The target was a SnoaL-like domain-containing protein from Pseudomonadota.

Target sequence: MEHSEIWEQYVQSWKAETAEEKRALFKQCMTEDTVYTDPLTQTKGWDALIQYMLEFHQQIDGGHFVTTYFLSHHNKSMAKWNMCNRNGDVLGEGVSFGEYDHNGKLKAETGFFELPDQEG

Starting nanobody, numbered sequentially along the chain: QVQLQESGGGLVQPGGSLTLSCAASGYTGSALVTGWFRQAPGKENEGVAAIKLFGGRATYADSVKGRFTISRDNAKDTVYLRMNSLKPEDTAIYYCASELFDVDTEETRIYWGQGTQVTVSS

Here is the predicted structure of the unmutated complex.
């Protein structure tokens, strides 16, 4: 399976509504000890990543990501993306990097995006 | 069991600074919202500052804006309240409260810390 196809299964796991649905996608696209990192958190394994994804849904109704650019070489990928709500409004954008194991599954996912100013 | 633990309170002179921290134990996720509240003797509980996990700016009570800063250490999942230019009227017990999501029940719940005393006096 191409890296872009594995990446899109991972992206769909953010959109999937339930922990069970997310886990079913994880079985196809990532290692059990996958490491997710972004400016807000770092998680290891499926349970911690699912918790974070569901926390995301608590605050972003119908939150999901749309890949707008993708490149890969060797065991690495880069994706640009938009973060969207249920209505398709673009709420933010960012870049993520993937690292793949010898079976083509994601073992690390690292996102970069700007954080809002903490001063209110 | 989930518990919130405040620290960093104490006695400080007017114009001084303190930093309070709030850390959760017994919880492996991230707090959706963490807020600081305070209660001075004989007064009602007052919201001071709050911060959201996703997409939100920090909010502040007018009485502390410009002097207090709430922040989150994302690596430790610890929330801080940095209090500068402290005044005697800032004397209170400060509580943190966090809204946490439970994957098993698919519900959120608000947890409160035990409080930490801040006293601003000459």
């Amino acid at each position: 399976m191409e890296h872009s196809e594995i990446w899109e299964q991972y992206v769909q796991s953010w959109k999937a509504e339930t922990a069970e649905e997310k886990r079913a996608l994880f079985k196809q696209c990532m290692t059990e000890d996958t490491v997710y990192t972004d400016p807000l958190t770092q998680t290891k394994g499926w349970d911690a990543l699912i918790q974070y994804m569901l926390e995301f849904h608590q605050q972003i109704d119908g939150g999901h990501f749309v890949t707008t650019y993708f490149l890969s070489h060797h065991n690495k990928s880069m994706a640009k993306w938009n973060m969207c709500n249920r209505n398709g409004d673009v709420l933010g954008e960012g870049v993520s990097f993937g690292e793949y194991d010898h079976n083509g599954k994601l073992k690390a996912e690292t996102g970069f995006f700007e954080l809002p100013d903490q001063e209110g | 069991q989930v518990q919130l633990q405040e620290s960093g309170g104490g006695l400080v002179q007017p114009g001084g600074s303190l930093t309070l921290s709030c850390a959760a134990s017994g919880y492996t996720g991230s707090a959706l919202v963490t807020g600081w509240f305070r209660q001075a003797p004989g007064k009602e509980n007052e919201g001071v500052a709050a911060i959201k996990l996703f997409g939100g700016r920090a909010t502040y009570a007018d009485s502390v804006k410009g002097r207090f800063t709430i922040s989150r250490d994302n690596a430790k999942d610890t929330v801080y309240l940095r209090m500068n230019s402290l005044k005697p009227e800032d004397t209170a017990i400060y509580y943190c409260a966090s809204e946490l999501f439970d994957v098993d029940t698919e519900e959120t719940r608000i947890y409160w810390g035990q409080g930490t005393q801040v006293t601003v006096s000459s």

All structures and binding effects described here, however plausible, were computed rather than measured.

## Variant 1: Gly29 and Phe54

With binder Gly29 to Gln and Phe54 to Val, predicted affinity fell steeply. In CDR2, Phe54 had packed against target Leu40, Tyr52, Glu55, Phe56 and Gln59, while Gly29 in CDR1 lay at the edge of the contact. Valine probably could not fill that largely hydrophobic site, but the variant gave no reliable pose, and neither substitution was tested alone.

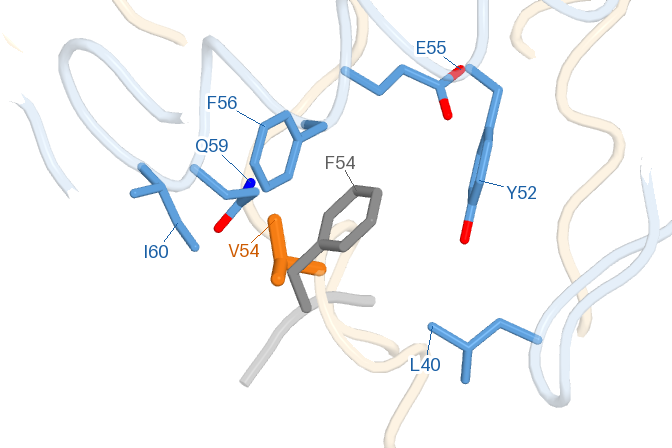
Phe54 to Val beside target Leu40, Tyr52 and Phe56, with the old side chain gray, the new one orange and target residues blue. Only one of the repeated predictions is pictured each time, with dashes for its possible hydrogen bonds; some don't hold up in repeat predictions, and the text doesn't count them.

## Variant 2: Leu32 and Ala58

The binder with Leu32 to Ile and Ala58 to Pro was predicted to underperform the incumbent, still the starting design. In CDR1, Ile32 kept leucine's packing on target Glu55, Gln58 and Gln59 but lost the backbone hydrogen bond to Gln59, perhaps because branching near the backbone shifted the loop. In CDR2, Pro58 gained packing on target Gln118, while binder Phe101 lost its contact with target Glu55.

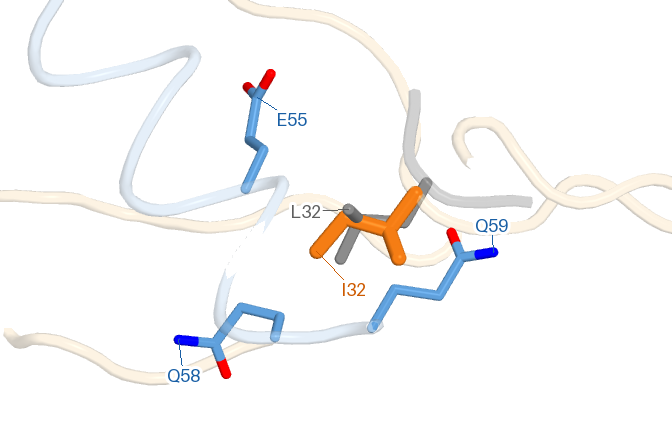
Leu32 to Ile beside target Glu55, Gln58 and Gln59.

## Variant 3: Gly55 and Arg57

A variant carrying Gly55 to Leu and Arg57 to Pro, both in CDR2, was expected to bind more tightly than the incumbent. Leu55 packed on target Ile60, a hydrophobic contact that glycine could not offer. Pro57, like the arginine, only grazed the target's C-terminal tail, but binder Ala58 and Tyr60 gained hydrogen bonds to Gln118 in that tail. Added burial and a stiffer loop may both have helped. Both substitutions were carried forward.

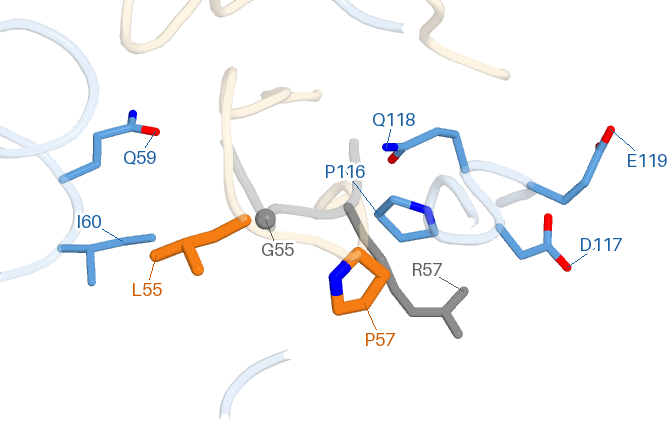
Gly55 to Leu and Arg57 to Pro near target Ile60, Pro116, Asp117 and Gln118.

## Variant 4: Phe101

Once binder Phe101 to Tyr was introduced, binding was expected to drop far below the incumbent's. This CDR3 phenylalanine had packed on target Leu54, Glu55 and Gln58, with a backbone hydrogen bond to Gln51. The added hydroxyl may have been hard to accommodate against that helix, though no dependable pose emerged to show it.

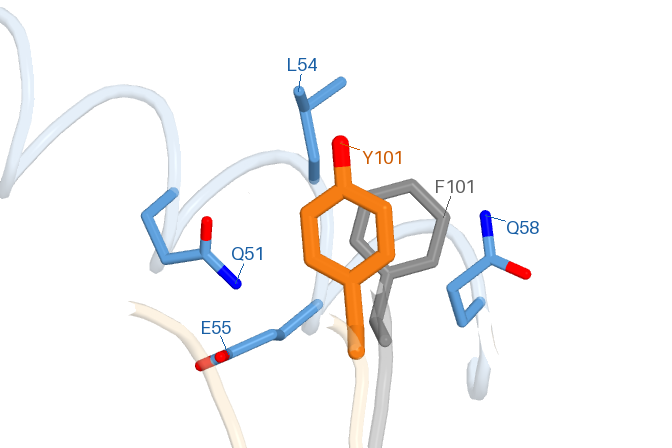
Phe101 to Tyr, laid onto the earlier design's pose, near target Gln51, Leu54, Glu55 and Gln58.

## Variant 5: Phe54 and Leu55

For the variant with Phe54 to Leu and Leu55 to Val, computed affinity declined sharply. Binder Leu54 still reached target Leu40, Phe56 and Gln59, but lost Tyr52, Glu55 and the backbone bond to Gln59. Binder Val55 only brushed target Ile60, and the bond from binder Ala58 to target Gln118 disappeared. Both smaller side chains seemingly left hydrophobic surface uncovered.

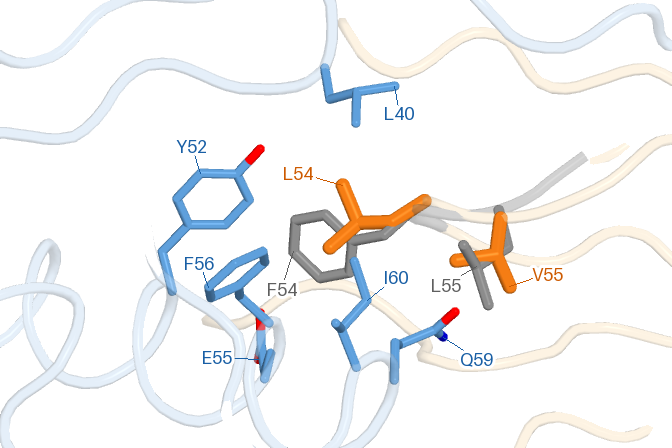
Phe54 to Leu and Leu55 to Val beside target Leu40, Tyr52, Phe56 and Ile60.

## Variant 6: Gly29 and Ala58

The binder with Gly29 to Asn and Ala58 to Thr fell far short of the incumbent in the predictions. Asn29 added no useful contact, and neighboring Tyr27 and Ser30 lost hydrogen bonds to target Gln51 and Glu55, respectively. Thr58 gave up alanine's packing and backbone bond with target Gln118. Either position may have lacked room for a larger residue.

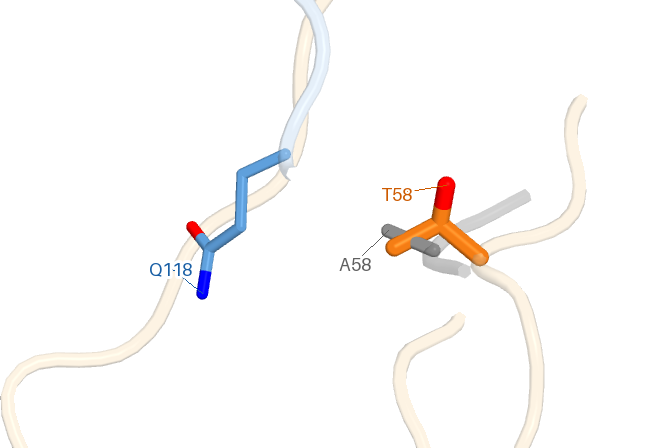
Ala58 to Thr near target Gln118.

## Variant 7: Phe54

Binder Phe54 to Met, on its own, was expected to bind much more weakly than the incumbent. Methionine retained target Tyr52, Phe56 and the backbone bond to Gln59, but no longer packed on Leu40, Glu55 or Gln59. This suggested that the site needed the breadth of a flat ring as well as hydrophobicity.

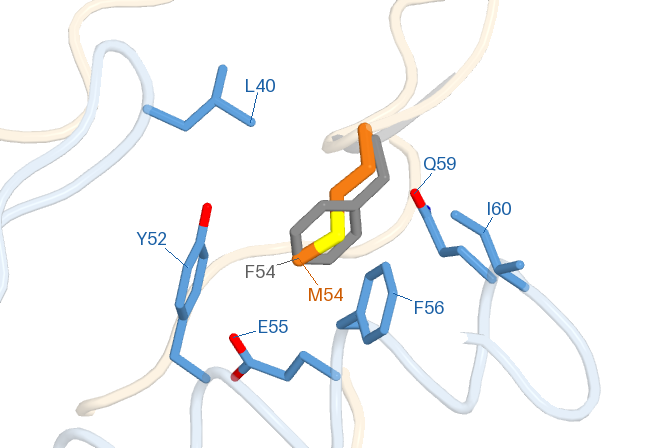
Phe54 to Met among target Leu40, Tyr52, Glu55, Phe56 and Gln59.

## Variant 8: Pro57

With binder Pro57 to Phe, predicted binding decreased relative to the incumbent. The ring packed on target Pro116, which proline had only skimmed, but adjacent binder Ala58 lost both its packing and its backbone bond with target Gln118. The bulky side chain apparently bought one contact at the expense of a better grip on the tail.

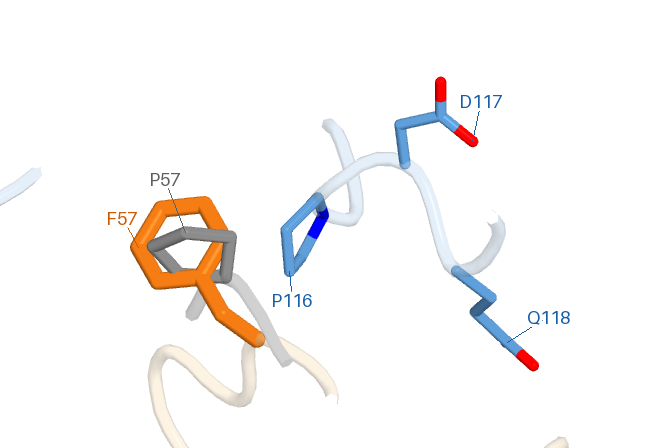
Pro57 to Phe beside target Pro116, Asp117 and Gln118.

## Variant 9: Ala58 and Phe101

For the binder combining Ala58 to Thr with Phe101 to Tyr, modelled affinity dropped heavily. The original residues had held target Gln118 and the helix around Leu54, respectively, but no trustworthy pose showed what became of those contacts. Since Tyr101 alone had already been very costly, little could be learned about Thr58.

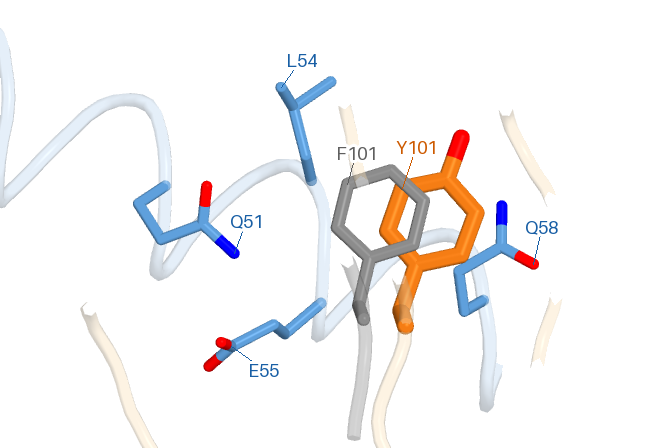
Phe101 to Tyr near target Gln51, Leu54, Glu55 and Gln58.

## Variant 10: Gly29 and Phe101

The binder with Gly29 to Ser and Phe101 to Tyr was predicted to trail the incumbent badly. Ser29 gained packing on target Gln51 and a hydrogen bond to Glu55, while binder Tyr27 lost its own bond to Glu55. Tyr101 kept phenylalanine's contacts except the packing on target Glu55. The new serine contacts evidently did not rescue a design carrying the tyrosine.

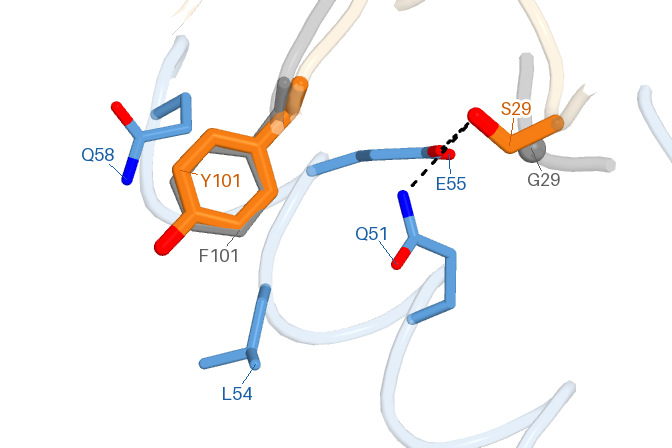
Phe101 to Tyr and Gly29 to Ser beside target Gln51, Leu54, Glu55 and Gln58.

## Variant 11: Ile51 and Phe54

A binder bearing Ile51 to Val and Phe54 to Met was expected to hold the target more weakly than the incumbent. In CDR2, the shorter Val51 hardly reached target Gln118, where isoleucine had packed, and Met54 again covered less than the ring. Framework Arg72 and Asn74 lost their bonds to the backbone of target Leu40 and Pro39. The contacts did not explain why the decline was milder than with Met54 alone.

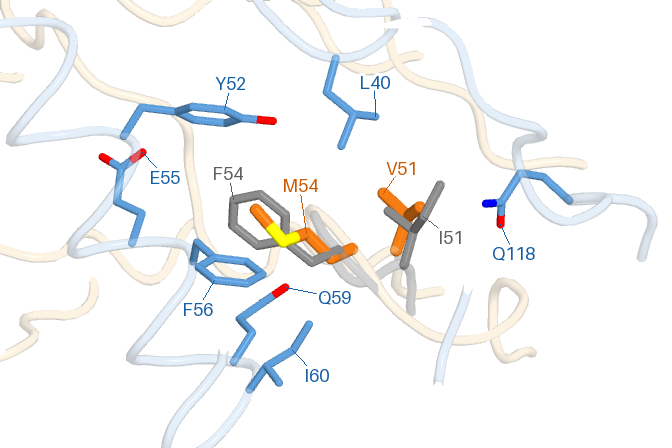
Phe54 to Met and Ile51 to Val near target Leu40, Tyr52, Phe56 and Gln118.

## Variant 12: Val33 and Phe54

Once binder Val33 to Ile and Phe54 to Arg were made, computed binding sank far below the incumbent's. Val33 in CDR1 had only grazed target Gln59. No credible pose was obtained, but arginine was the likelier cause, since it put a charge where a ring had sat among target Leu40, Tyr52 and Phe56.

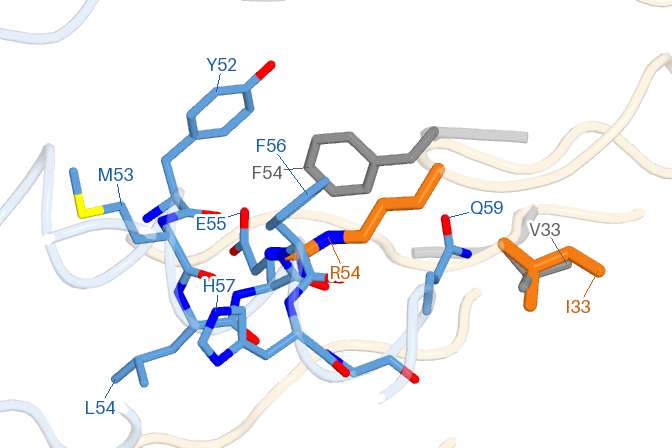
Phe54 to Arg and Val33 to Ile, laid onto the earlier design's pose, near target Tyr52, Glu55, Phe56 and Gln59.

## Variant 13: Val103

For binder Val103 to Asn, predicted affinity declined steeply. This CDR3 valine had packed on target Gln51 and Leu54, whereas asparagine scarcely met either. A polar amide was probably a poor cover for the target's leucine, and it gained no hydrogen bond in return.

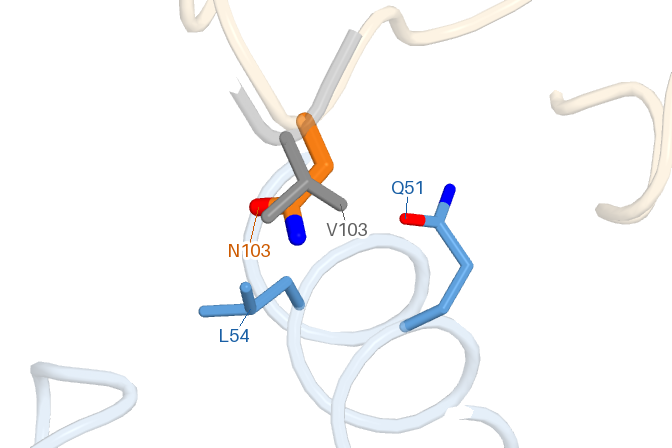
Val103 to Asn beside target Gln51 and Leu54.

## Variant 14: Val33

The binder with Val33 to Ile alone roughly matched the incumbent in the predictions and was not kept. Isoleucine, like valine, made only glancing contact with target Gln59. Elsewhere, binder Arg82 gained a salt bridge to target Glu119, and binder Arg72 lost its bond to target Leu40. The neutral result pointed further to Arg54 as the problem in variant 12.

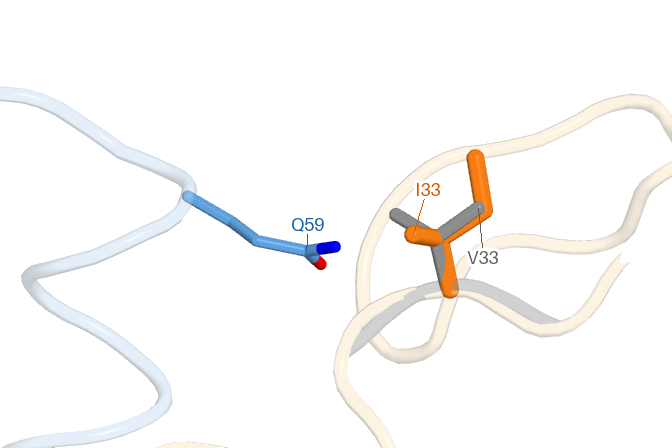
Val33 to Ile beside target Gln59.

## Variant 15: Leu53

Binder Leu53 to Glu was expected to weaken binding relative to the incumbent. This CDR2 leucine had packed on target Leu40, whereas glutamate lay against target Glu55. Trading a hydrophobic contact for neighboring negative charges plausibly accounted for the decline.

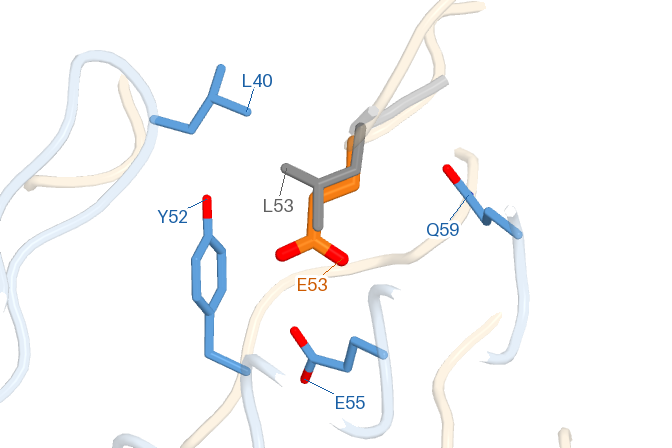
Leu53 to Glu near target Leu40 and Glu55.

## Variant 16: Pro57

With binder Pro57 to Ser, binding was expected to stay about level, and the incumbent kept its proline. Serine only skimmed target Pro116 and, unlike phenylalanine, cost no contacts elsewhere. Proline's rigidity thus seemed dispensable, leaving Leu55 or the removal of Arg57 as likelier sources of the gain in variant 3.

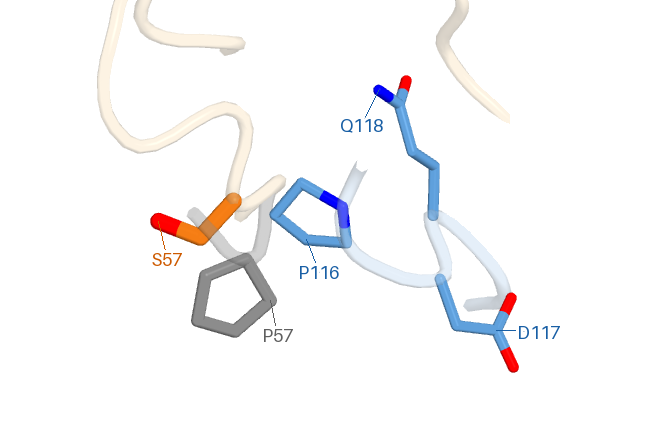
Pro57 to Ser near target Pro116, Asp117 and Gln118.

## Variant 17: Val33

For binder Val33 to Thr, predicted affinity improved. Threonine has nearly valine's shape, but its hydroxyl turned a marginal contact with target Gln59 into a hydrogen bond. As isoleucine had made little difference, the position appeared to reward a polar partner for the amide rather than extra bulk. The substitution was carried forward.

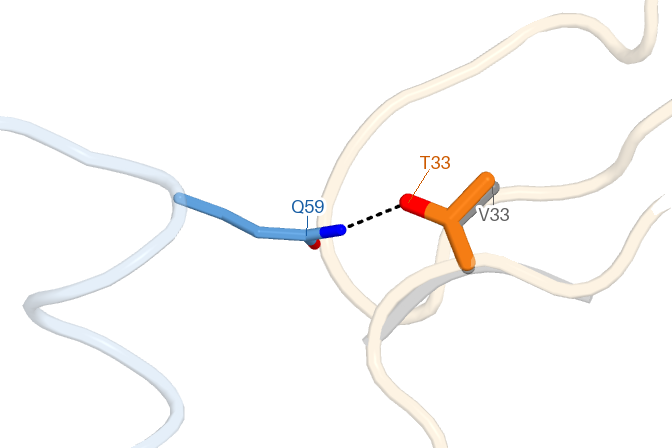
Val33 to Thr beside target Gln59.

## Variant 18: Gly29

The binder with Gly29 to Ser alone was predicted to underperform the new incumbent. Serine hydrogen-bonded to target Glu55, which glycine had only brushed, but binder Tyr27 and Ser30 lost their bonds to target Gln51 and Glu55, as they had in the Asn29 variant. Glycine probably allowed the CDR1 shape that presented those neighbors.

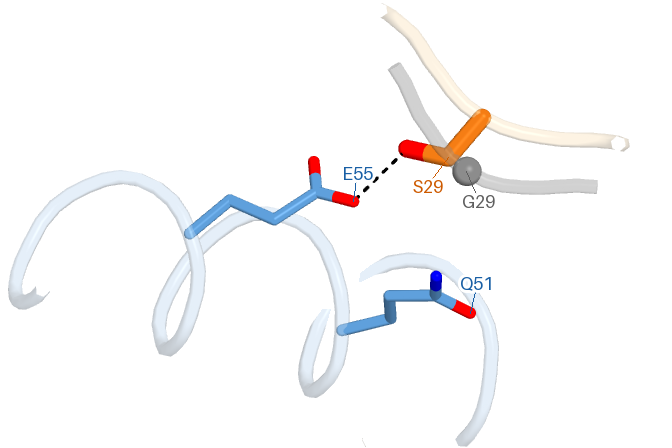
Gly29 to Ser beside target Gln51 and Glu55.

## The resulting design

The best design carried Val33 to Thr, Gly55 to Leu and Arg57 to Pro. It was predicted to bind far better than the starting nanobody, with a confidently modelled interface.

Final sequence: QVQLQESGGGLVQPGGSLTLSCAASGYTGSALTTGWFRQAPGKENEGVAAIKLFLGPATYADSVKGRFTISRDNAKDTVYLRMNSLKPEDTAIYYCASELFDVDTEETRIYWGQGTQVTVSS

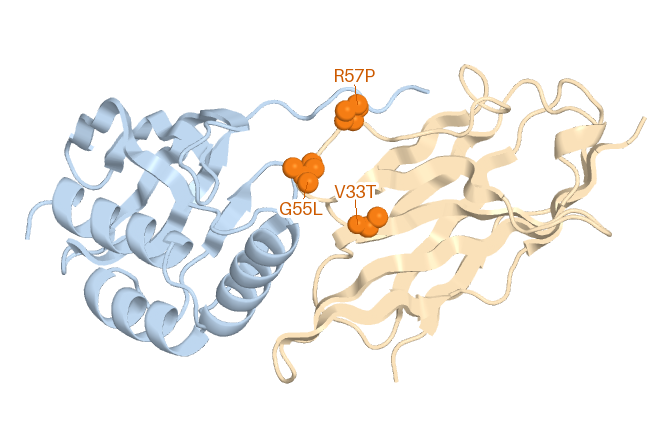
The whole final complex, with the target pale blue, the binder pale orange and the side chains that differ from the start as orange spheres.

## What this target wanted

The predictions favored a binder that covered the target helix from Gln51 to Gln59, along with nearby Leu40 and Ile60. Binder Phe54 filled the site around target Tyr52 and Phe56, flanked by hydrophobic Leu53 and Leu55. Binder Phe101 and the nonpolar Val103 held the helix near target Gln51 and Leu54.

Polar contacts surrounded this core. Binder Tyr27 and Ser30 bonded to the helix with Gly29 between them, while Thr33 and the Leu32 backbone engaged target Gln59. Binder Ile51, Ala58 and Tyr60 held the target's tail at Gln118, with a small residue sufficient at binder position 57.

The predictions disfavored replacing either binder phenylalanine, even with tyrosine at 101, as well as an acid at 53, an amide at 103, a bulky ring at 57 and every side chain tried at 29. New contacts tended to help only when the existing ones survived.